# Designing a minibinder against a DUF1963 domain-containing protein

The target is a DUF1963 domain-containing protein from Bacillaceae: MDYQPVTSGDYRFEKIFSEDIDWEEIVDEENNTELGELYDDLCKDQGHKIGGYPFFTQTDPREWEEKYQQHDILLLQIDTDDSLNIMWGDSGVANFFIKKEDLLNLDFSNVIYNWDCY

The starting design is a 78-residue minibinder: QRFVFRLYPFGGLPGKNSYSEILKLLLKVRKAMYEKIRKEAKNPSEDTKEHLKALVKAMEALDELLEEYEEEEKKKKQ

Structure prediction before any mutation:
């Protein structure tokens, strides 16, 4: 099982990394690739996932929506997928989250669900 | 159509991501998806129709994944 580092779309991302990191620094002059773009590519944040950290097309609602607070565990991410005829609005993504305590107790009655699109 | 998922540890929890634990988790998520479909079908709107289509397709894909996991469990018992 592979490890995924925290994705840039997770609301906790900026708390984990030093403020001194210049995510807009060009690290591939040939393609004008920014450090942040390289990080996202290496994280493989998009696609279908169980566990890890989420991808969003908008801002992470757990940052501002009180009812979603503490739902820090990503259970399932389902992305738009033409081969499966799955489309979340305009090429969006859907995510299911649970609280750590609820998962440890195998209590899935309070799973939250979010989808967004461009 | 084959539904391919990447599997990662749950956000820093000490991992017991065994095949059977993932299967149990996916069954719980499927139940949550079904309840969301049922709730939205009671109060339909234009936005709800498009969202329901995506939810139904995602649940169908999840069902296929669950069948594959069940097939793999049966093979390991033999």
């Amino acid at each position: 099982m592979d490890y995924q580092p925290v994705t840039s779309g997770d609301y906790r991302f900026e708390k984990i990394f030093s403020e001194d990191i210049d995510w807009e620094e060009i690290v591939d002059e040939e393609n004008n690739t920014e450090l942040g773009e390289l990080y996202d590519d290496l994280c493989k944040d998009q696609g279908h996932k169980i566990g890890g950290y989420p991808f969003f097309t908008q801002t992470d609602p757990r940052e501002w929506e009180e009812k979603y607070q503490q739902h820090d565990i990503l259970l399932l991410q389902i992305d738009t997928d033409d081969s499966l005829n799955i489309m979340w609005g305009d090429s969006g993504v859907a995510n299911f989250f649970i609280k750590k305590e609820d998962l440890l107790n195998l209590d899935f009655s309070n799973v939250i669900y979010n989808w967004d699109c461009y | 159509q084959r539904f391919v998922f990447r599997l990662y540890p749950f956000g820093g929890l000490p991992g017991k991501n065994s095949y059977s634990e993932i299967l149990k988790l996916l069954l719980k998520v499927r139940k949550a998806m079904y309840e969301k479909i049922r709730k939205e079908a009671k109060n339909p709107s234009e936005d709800t129709k498009e969202h329901l289509k995506a939810l139904v397709k995602a649940m169908e894909a999840l069902d296929e994944l669950l069948e594959e996991y069940e097939e793999e469990e049966k093979k390991k018992k033999q």

The binder's N-terminal loop runs along the target strand H48 to I50 and reaches the target's N-terminus. Its first helix covers target L75, L76, F96 and F108, and its second lies against target I78, W88, Y113 and W115. All structures and binding effects described here come from computation, not experiment.

Trial 1. The binder changes from F to I at position 5 and from G to L at position 15. Predicted affinity rises sharply. I5 gives up the phenyl ring's contact with target L76 but still rests on H48, K49 and I50, and its branched side chain may suit an extended backbone. L15 reaches target L103, where glycine had no stable partner. Either mutation could account for the gain, and both are kept.

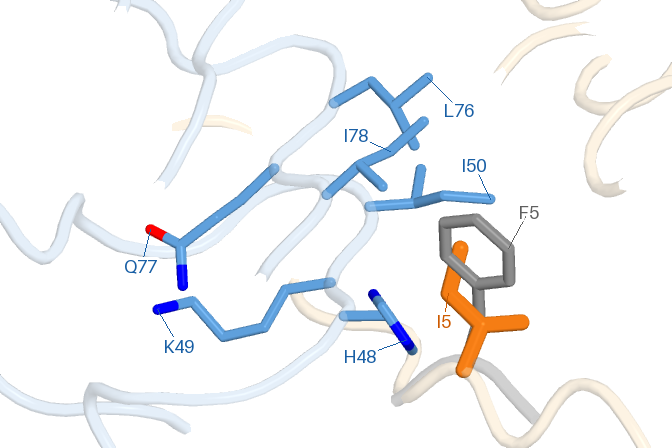
F to I at binder position 5 near target H48, K49, I50 and L76, with the old side chain gray, the new one orange and target residues blue. Each close-up shows one of several predicted models, with close polar atoms joined by dashes; the text follows the consensus of the predictions, so the two can differ.

Trial 2. With I to D at position 5 and L to I at position 26, the design is expected to be a weaker binder. D5 leaves target H48 to I50, and binder R6 loses its backbone hydrogen bond to H48. I26 no longer reaches target I50. A carboxylate probably makes a poor substitute for nonpolar packing here, and the trial 1 design is retained.

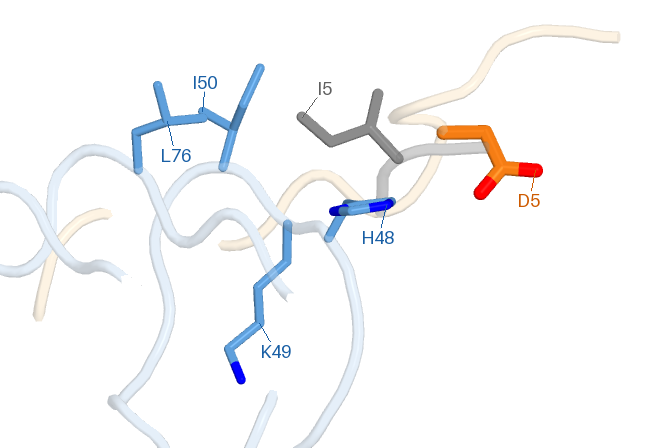
I to D at position 5, with target H48, K49, I50 and L76.

Trial 3. Changing P to N at position 9 and K to M at position 16 is predicted to stabilize the complex. N9 keeps the backbone hydrogen bond to target G52, adds one to D2, and bonds through its side chain to the backbone of Q4. Binder L7 also pairs with target D2, while M16 only grazes target M1 and L103. Unlike proline, asparagine can donate hydrogen bonds, which plausibly helps. This becomes the best design so far.

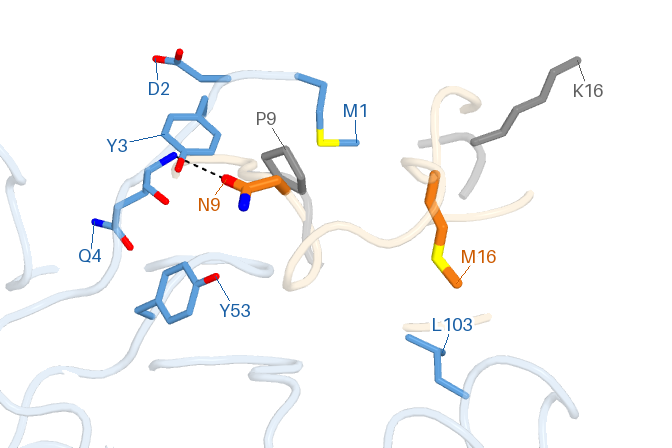
P to N at position 9 and K to M at position 16, with target M1 to Q4, Y53 and L103.

Trial 4. The mutations are V to I at position 29 and H to F at position 51, and predicted affinity falls steeply. Histidine packed against target W88, Y113 and W115 and hydrogen-bonded to the last two. Phenylalanine cannot form those bonds and touches only W115. I29 picks up target I50 but loses F96, as does binder A32. Both helices may be paying a price, and neither mutation is kept.

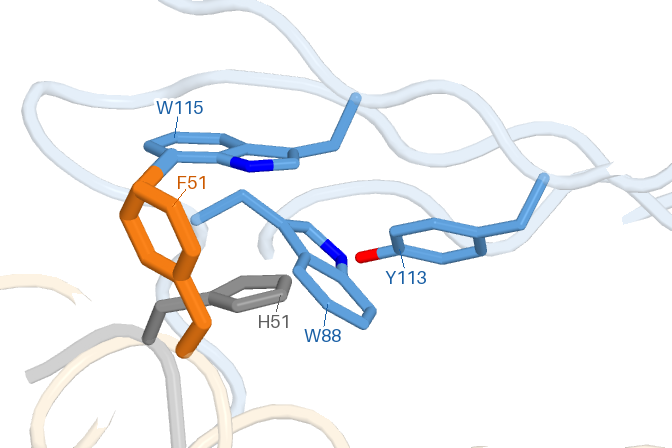
H to F at position 51, with target W88, Y113 and W115.

Trial 5. Substituting N to W at position 9 and K to L at position 57 gives what is expected to be a weaker binder. W9 preserves the backbone pairing with target D2 and G52 but lacks the side-chain bond to Q4. L57 keeps target N85 and loses I86. New contacts from binder G11 and M16 apparently do not compensate, and the pair is dropped.

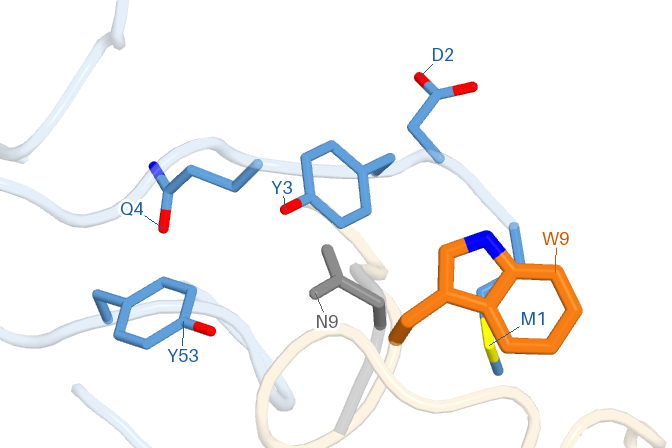
N to W at position 9, with target M1 to Q4 and Y53.

Trial 6. L to I at position 25 and V to M at position 29 are predicted to destabilize the complex greatly. I25 moves from target L75 to L103 and F108, while M29 trades F96 for F108. Binder A32 also leaves F96. All these side chains are hydrophobic, so shape is the likelier problem, and the best design so far stands.

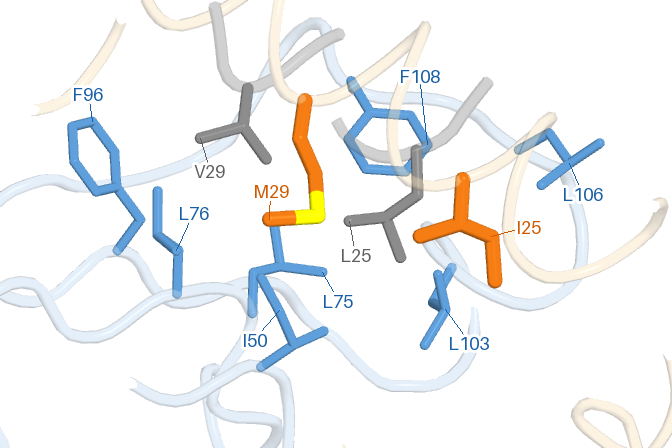
V to M at position 29 and L to I at position 25, with target L75, L76, F96, L103 and F108.

Trial 7. When R goes to V at position 6 and L to S at position 7, predicted affinity falls a long way. Arginine lay along target K44 and K49 and hydrogen-bonded to the backbone of K44 and Q46. V6 instead sits by target Y3, Q4, G51 and G52, and S7 loses I50. Binder F3 and I5 lose contacts too, suggesting that the loop has slipped. Both mutations are discarded.

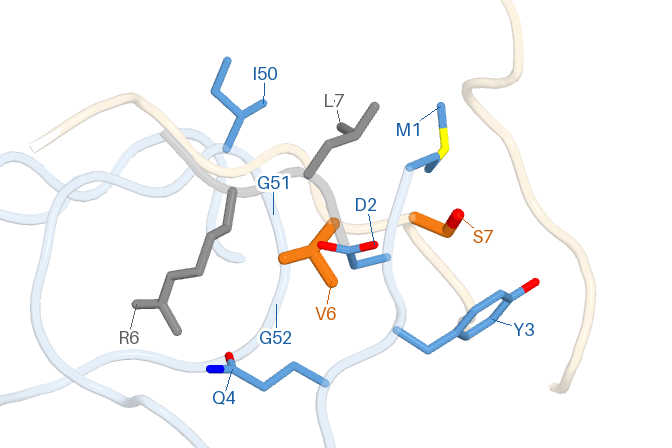
R to V at position 6 and L to S at position 7, with target M1 to Q4 and I50 to G52, the old binder overlaid on the new pose.

Trial 8. A design with L to E at position 15 and A to V at position 58 is expected to be a much weaker binder. E15 has no lasting contact, but leucine was only brushing target M1. Alanine fitted against target I78 and W88, whereas V58 touches only I78, and binder V29 and A32 leave target F96. The extra bulk may push the helices out of place. Neither change is carried forward.

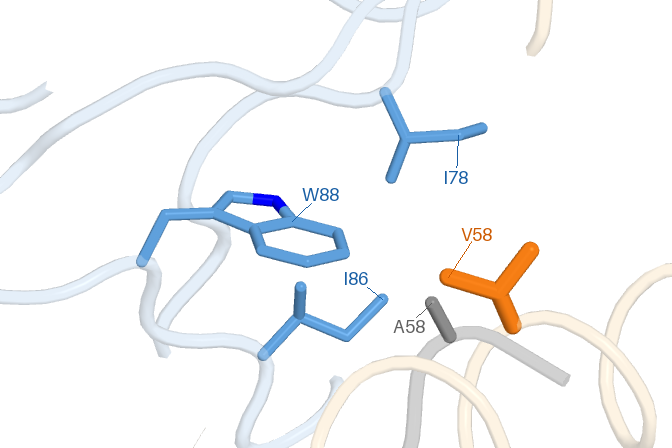
A to V at position 58, with target I78, I86 and W88.

Trial 9. Here L to I at position 25 accompanies M to I at position 33, and predicted affinity falls substantially. I33 still packs against target F96, but I25 again abandons L75 and lies on F108. Binder N9 loses its bond to target Q4. Isoleucine branches close to the backbone and may fit this helix less well, though the contacts only partly explain so large a loss. The pair is rejected.

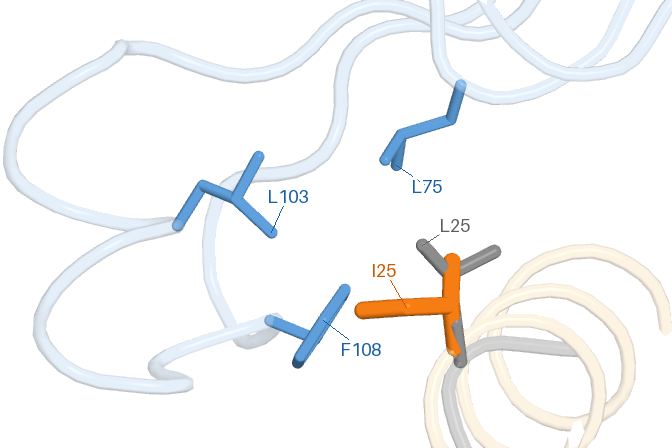
L to I at position 25, with target L75, L103 and F108.

Trial 10. The complex is predicted to be strongly destabilized by A to L at position 54 and L to V at position 62. L54 adds target M87 to its contact with W88, while the shorter V62 scarcely reaches target L76. In the first helix, L25 leaves target L75 and V29 leaves F96. Adding bulk at one point and removing it at another may tilt the binder, and the trial 3 design remains in place.

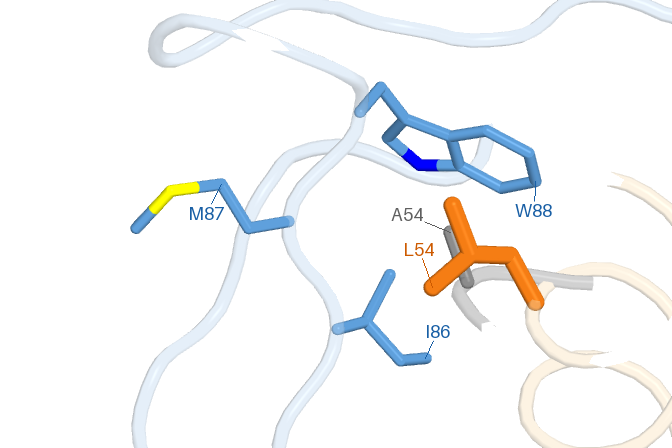
A to L at position 54, with target I86, M87 and W88.

Trial 11. Combining I to F at position 5 with H to T at position 51 makes predicted affinity fall markedly. The restored F5 reaches target L76 and I78 but loses K49. T51 retains a hydrogen bond to target W115, yet loses the bond to Y113 and the packing on W88. As in trial 4, the replacement seems to do only part of histidine's job, although F5 may share the blame. Neither is adopted.

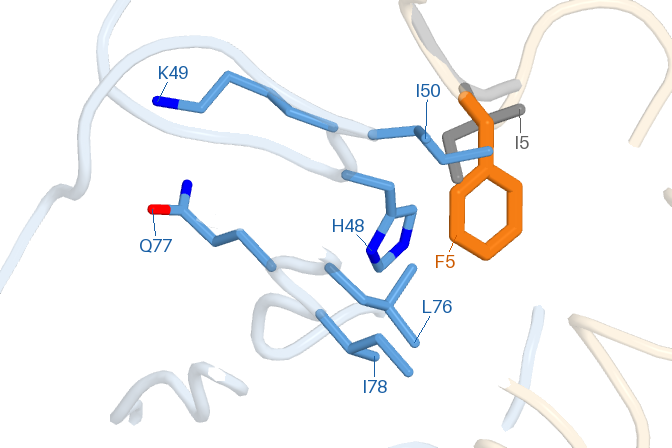
I to F at position 5, with target H48 to I50, L76 and I78.

Trial 12. L to I at position 15 and V to L at position 29 yield an expected weaker binder. I15 gains target L103, but L29 holds only L75 and L76, and binder A32 also leaves target F96. Isoleucine, methionine and leucine at position 29 have all lost F96, which suggests that the space suits valine's size. The mutations are set aside.

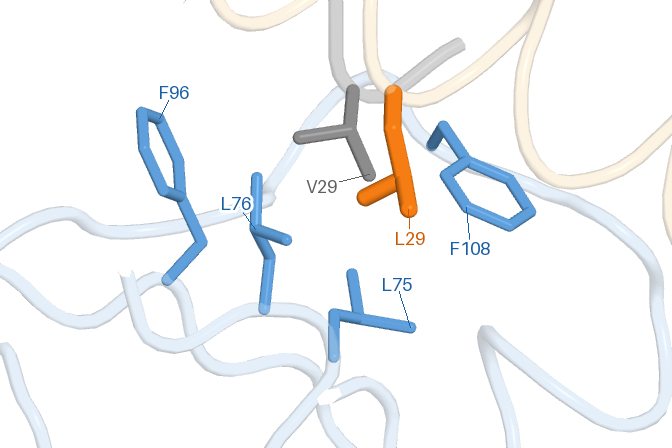
V to L at position 29, with target L75, L76, F96 and F108.

Trial 13. With L to P at position 7 and Y to F at position 8, predicted affinity falls sharply. Proline cannot donate a backbone hydrogen bond, and the pairing of position 7 with target D2 disappears. The binder shifts: F8 takes the pocket of target G51, I73, L75 and L103 that F10 occupied, and binder V4 now pairs with target H48 and I50. The loop appears to have slid out of register, and this design is dropped.

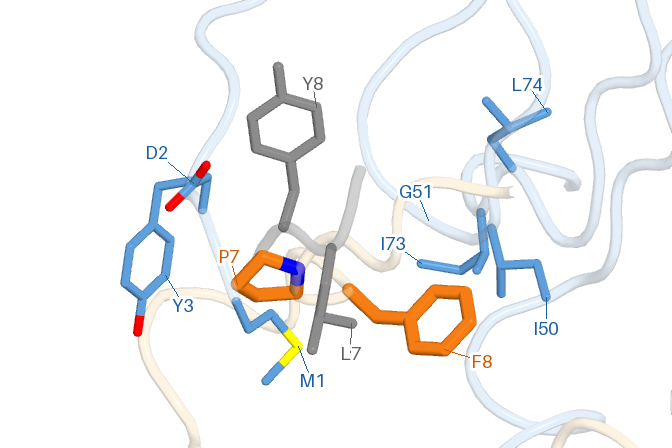
Y to F at position 8 and L to P at position 7, with target M1 to Y3, I50, G51 and I73, the old binder overlaid on the new pose.

Trial 14. Mutating L to K at position 7 and A to F at position 32 is predicted to destabilize the complex. K7 keeps the backbone bond to target D2 but stops packing on M1 and I50, nonpolar partners that probably prefer leucine. F32 adds target V111 to F96, while binder N9 loses its bond to target Q4 and L55 leaves target Y113. The best design so far is unchanged.

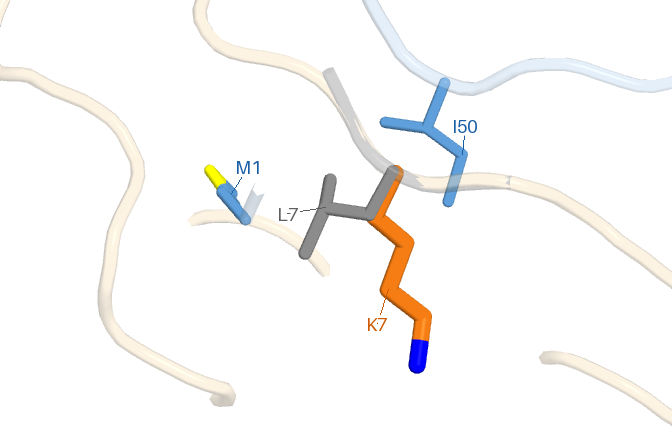
L to K at position 7, with target M1 and I50.

Trial 15. L to M at position 15 is paired with A to V at position 58, and the result is expected to be a far weaker binder. M15 grazes target M1 much as leucine did. V58 exchanges target W88 for I86, and binder V29 loses target L76 and F96. With so mild a change at position 15, this repeat of trial 8's outcome points toward valine as the cause. Neither mutation is kept.

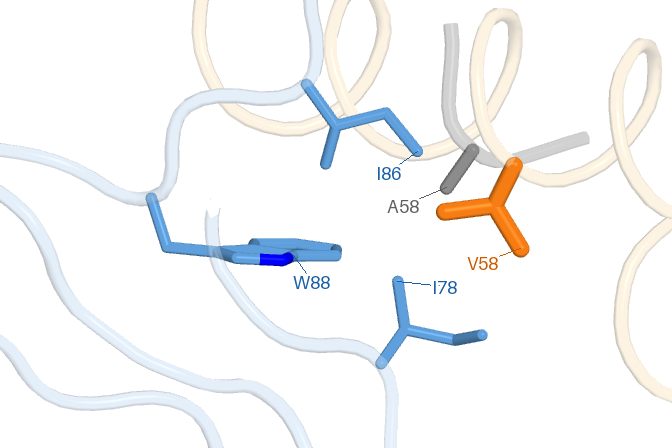
A to V at position 58, with target I78, I86 and W88.

Trial 16. Predicted affinity falls heavily after K to I at position 57 and A to M at position 58. I57 keeps target I86 but loses N85. M58 reaches toward target L76 and leaves W88, while binder V29 again loses target L76 and F96. Unbranched methionine thus behaves much like valine at position 58, implying that size is the difficulty. The pair is discarded.

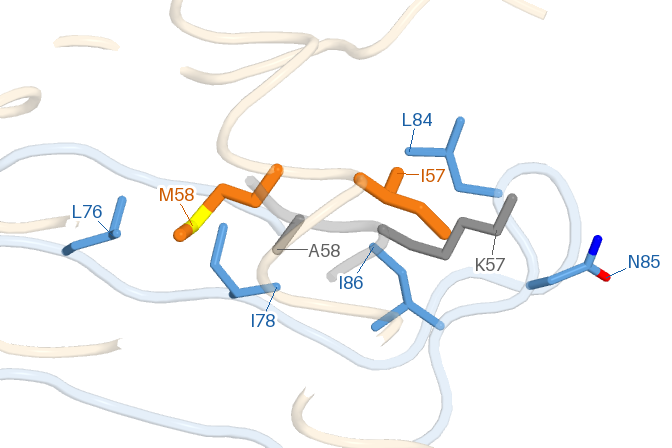
A to M at position 58 and K to I at position 57, with target L76, I78 and L84 to I86, the old binder overlaid on the new pose.

Trial 17. The design takes V to K at position 4 and K to E at position 28, and predicted affinity rises. K4 only skims target H48, as valine did, and E28 rests on target F108, as lysine did. Binder A32 gains target V111, but the contacts offer little further explanation. Both mutations enter the best design so far.

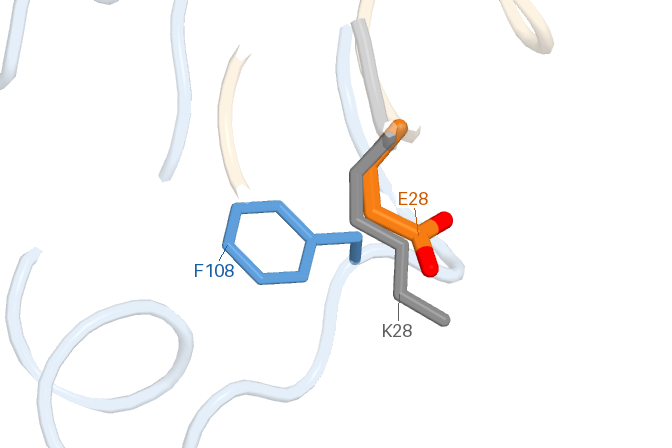
K to E at position 28, with target F108.

Trial 18. K to N at position 4 and L to F at position 7 are predicted to destabilize the complex. N4 remains at the fringe of target H48, and F7 keeps leucine's backbone bond to target D2 and its packing on I50. Binder A32 loses target V111, but otherwise the contacts leave the decline unexplained. Neither mutation is retained.

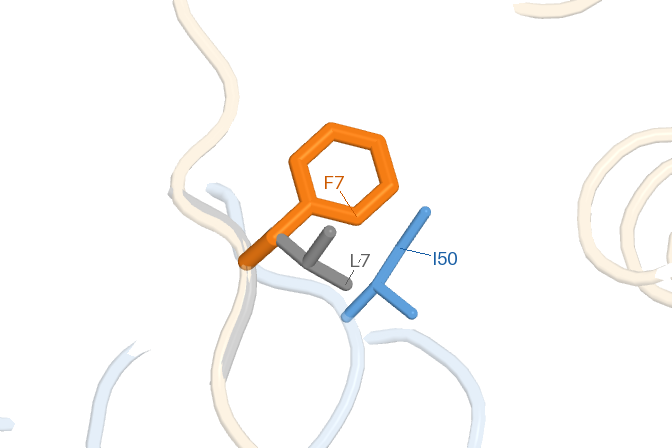
L to F at position 7, with target I50.

The best design overall is that of trial 17: QRFKIRLYNFGGLPLMNSYSEILKLLLEVRKAMYEKIRKEAKNPSEDTKEHLKALVKAMEALDELLEEYEEEEKKKKQ

It differs from the start by K4, I5, N9, L15, M16 and E28, and is expected to be a much stronger binder, with a confidently modelled interface.

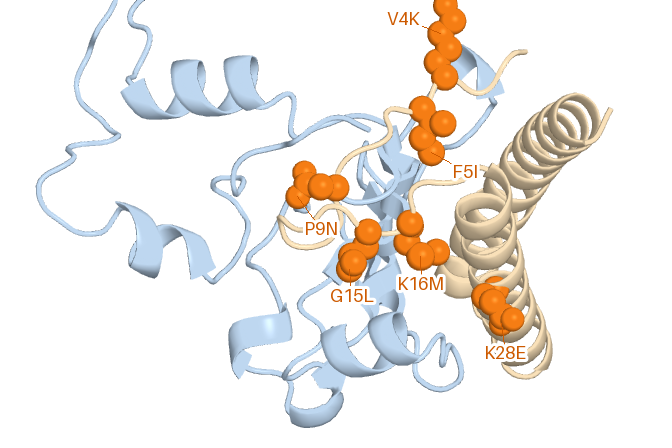
The final complex, with the target pale blue, the binder pale orange and the side chains that differ from the start as orange spheres.

Because mutations came in pairs, the preferences of single positions are inferences. The predictions favor a binder loop held in register by backbone hydrogen bonds to target D2, H48, I50 and G52. In that loop, they favor I5 and L7 for aliphatic packing on target I50, R6 for reaching the backbone of target K44 and Q46, and N9 for bonding to target Q4. Binder Y8 lies against the target's N-terminus, and F10 fills the hydrophobic pocket at target I73, L75 and L103, with L15 and M16 adding nonpolar contacts nearby.

On the binder's helices, the predictions favor close fit over bulk: L25 on target L75, compact V29 on target L75, L76 and F96, and small A54 and A58 against target W88. Position 51 is best served by histidine, which both packs among the target's aromatic residues and hydrogen-bonds to Y113 and W115. They disfavor aspartate at position 5, proline or polar side chains at 7, isoleucine at 25, and larger side chains at 29 or 58.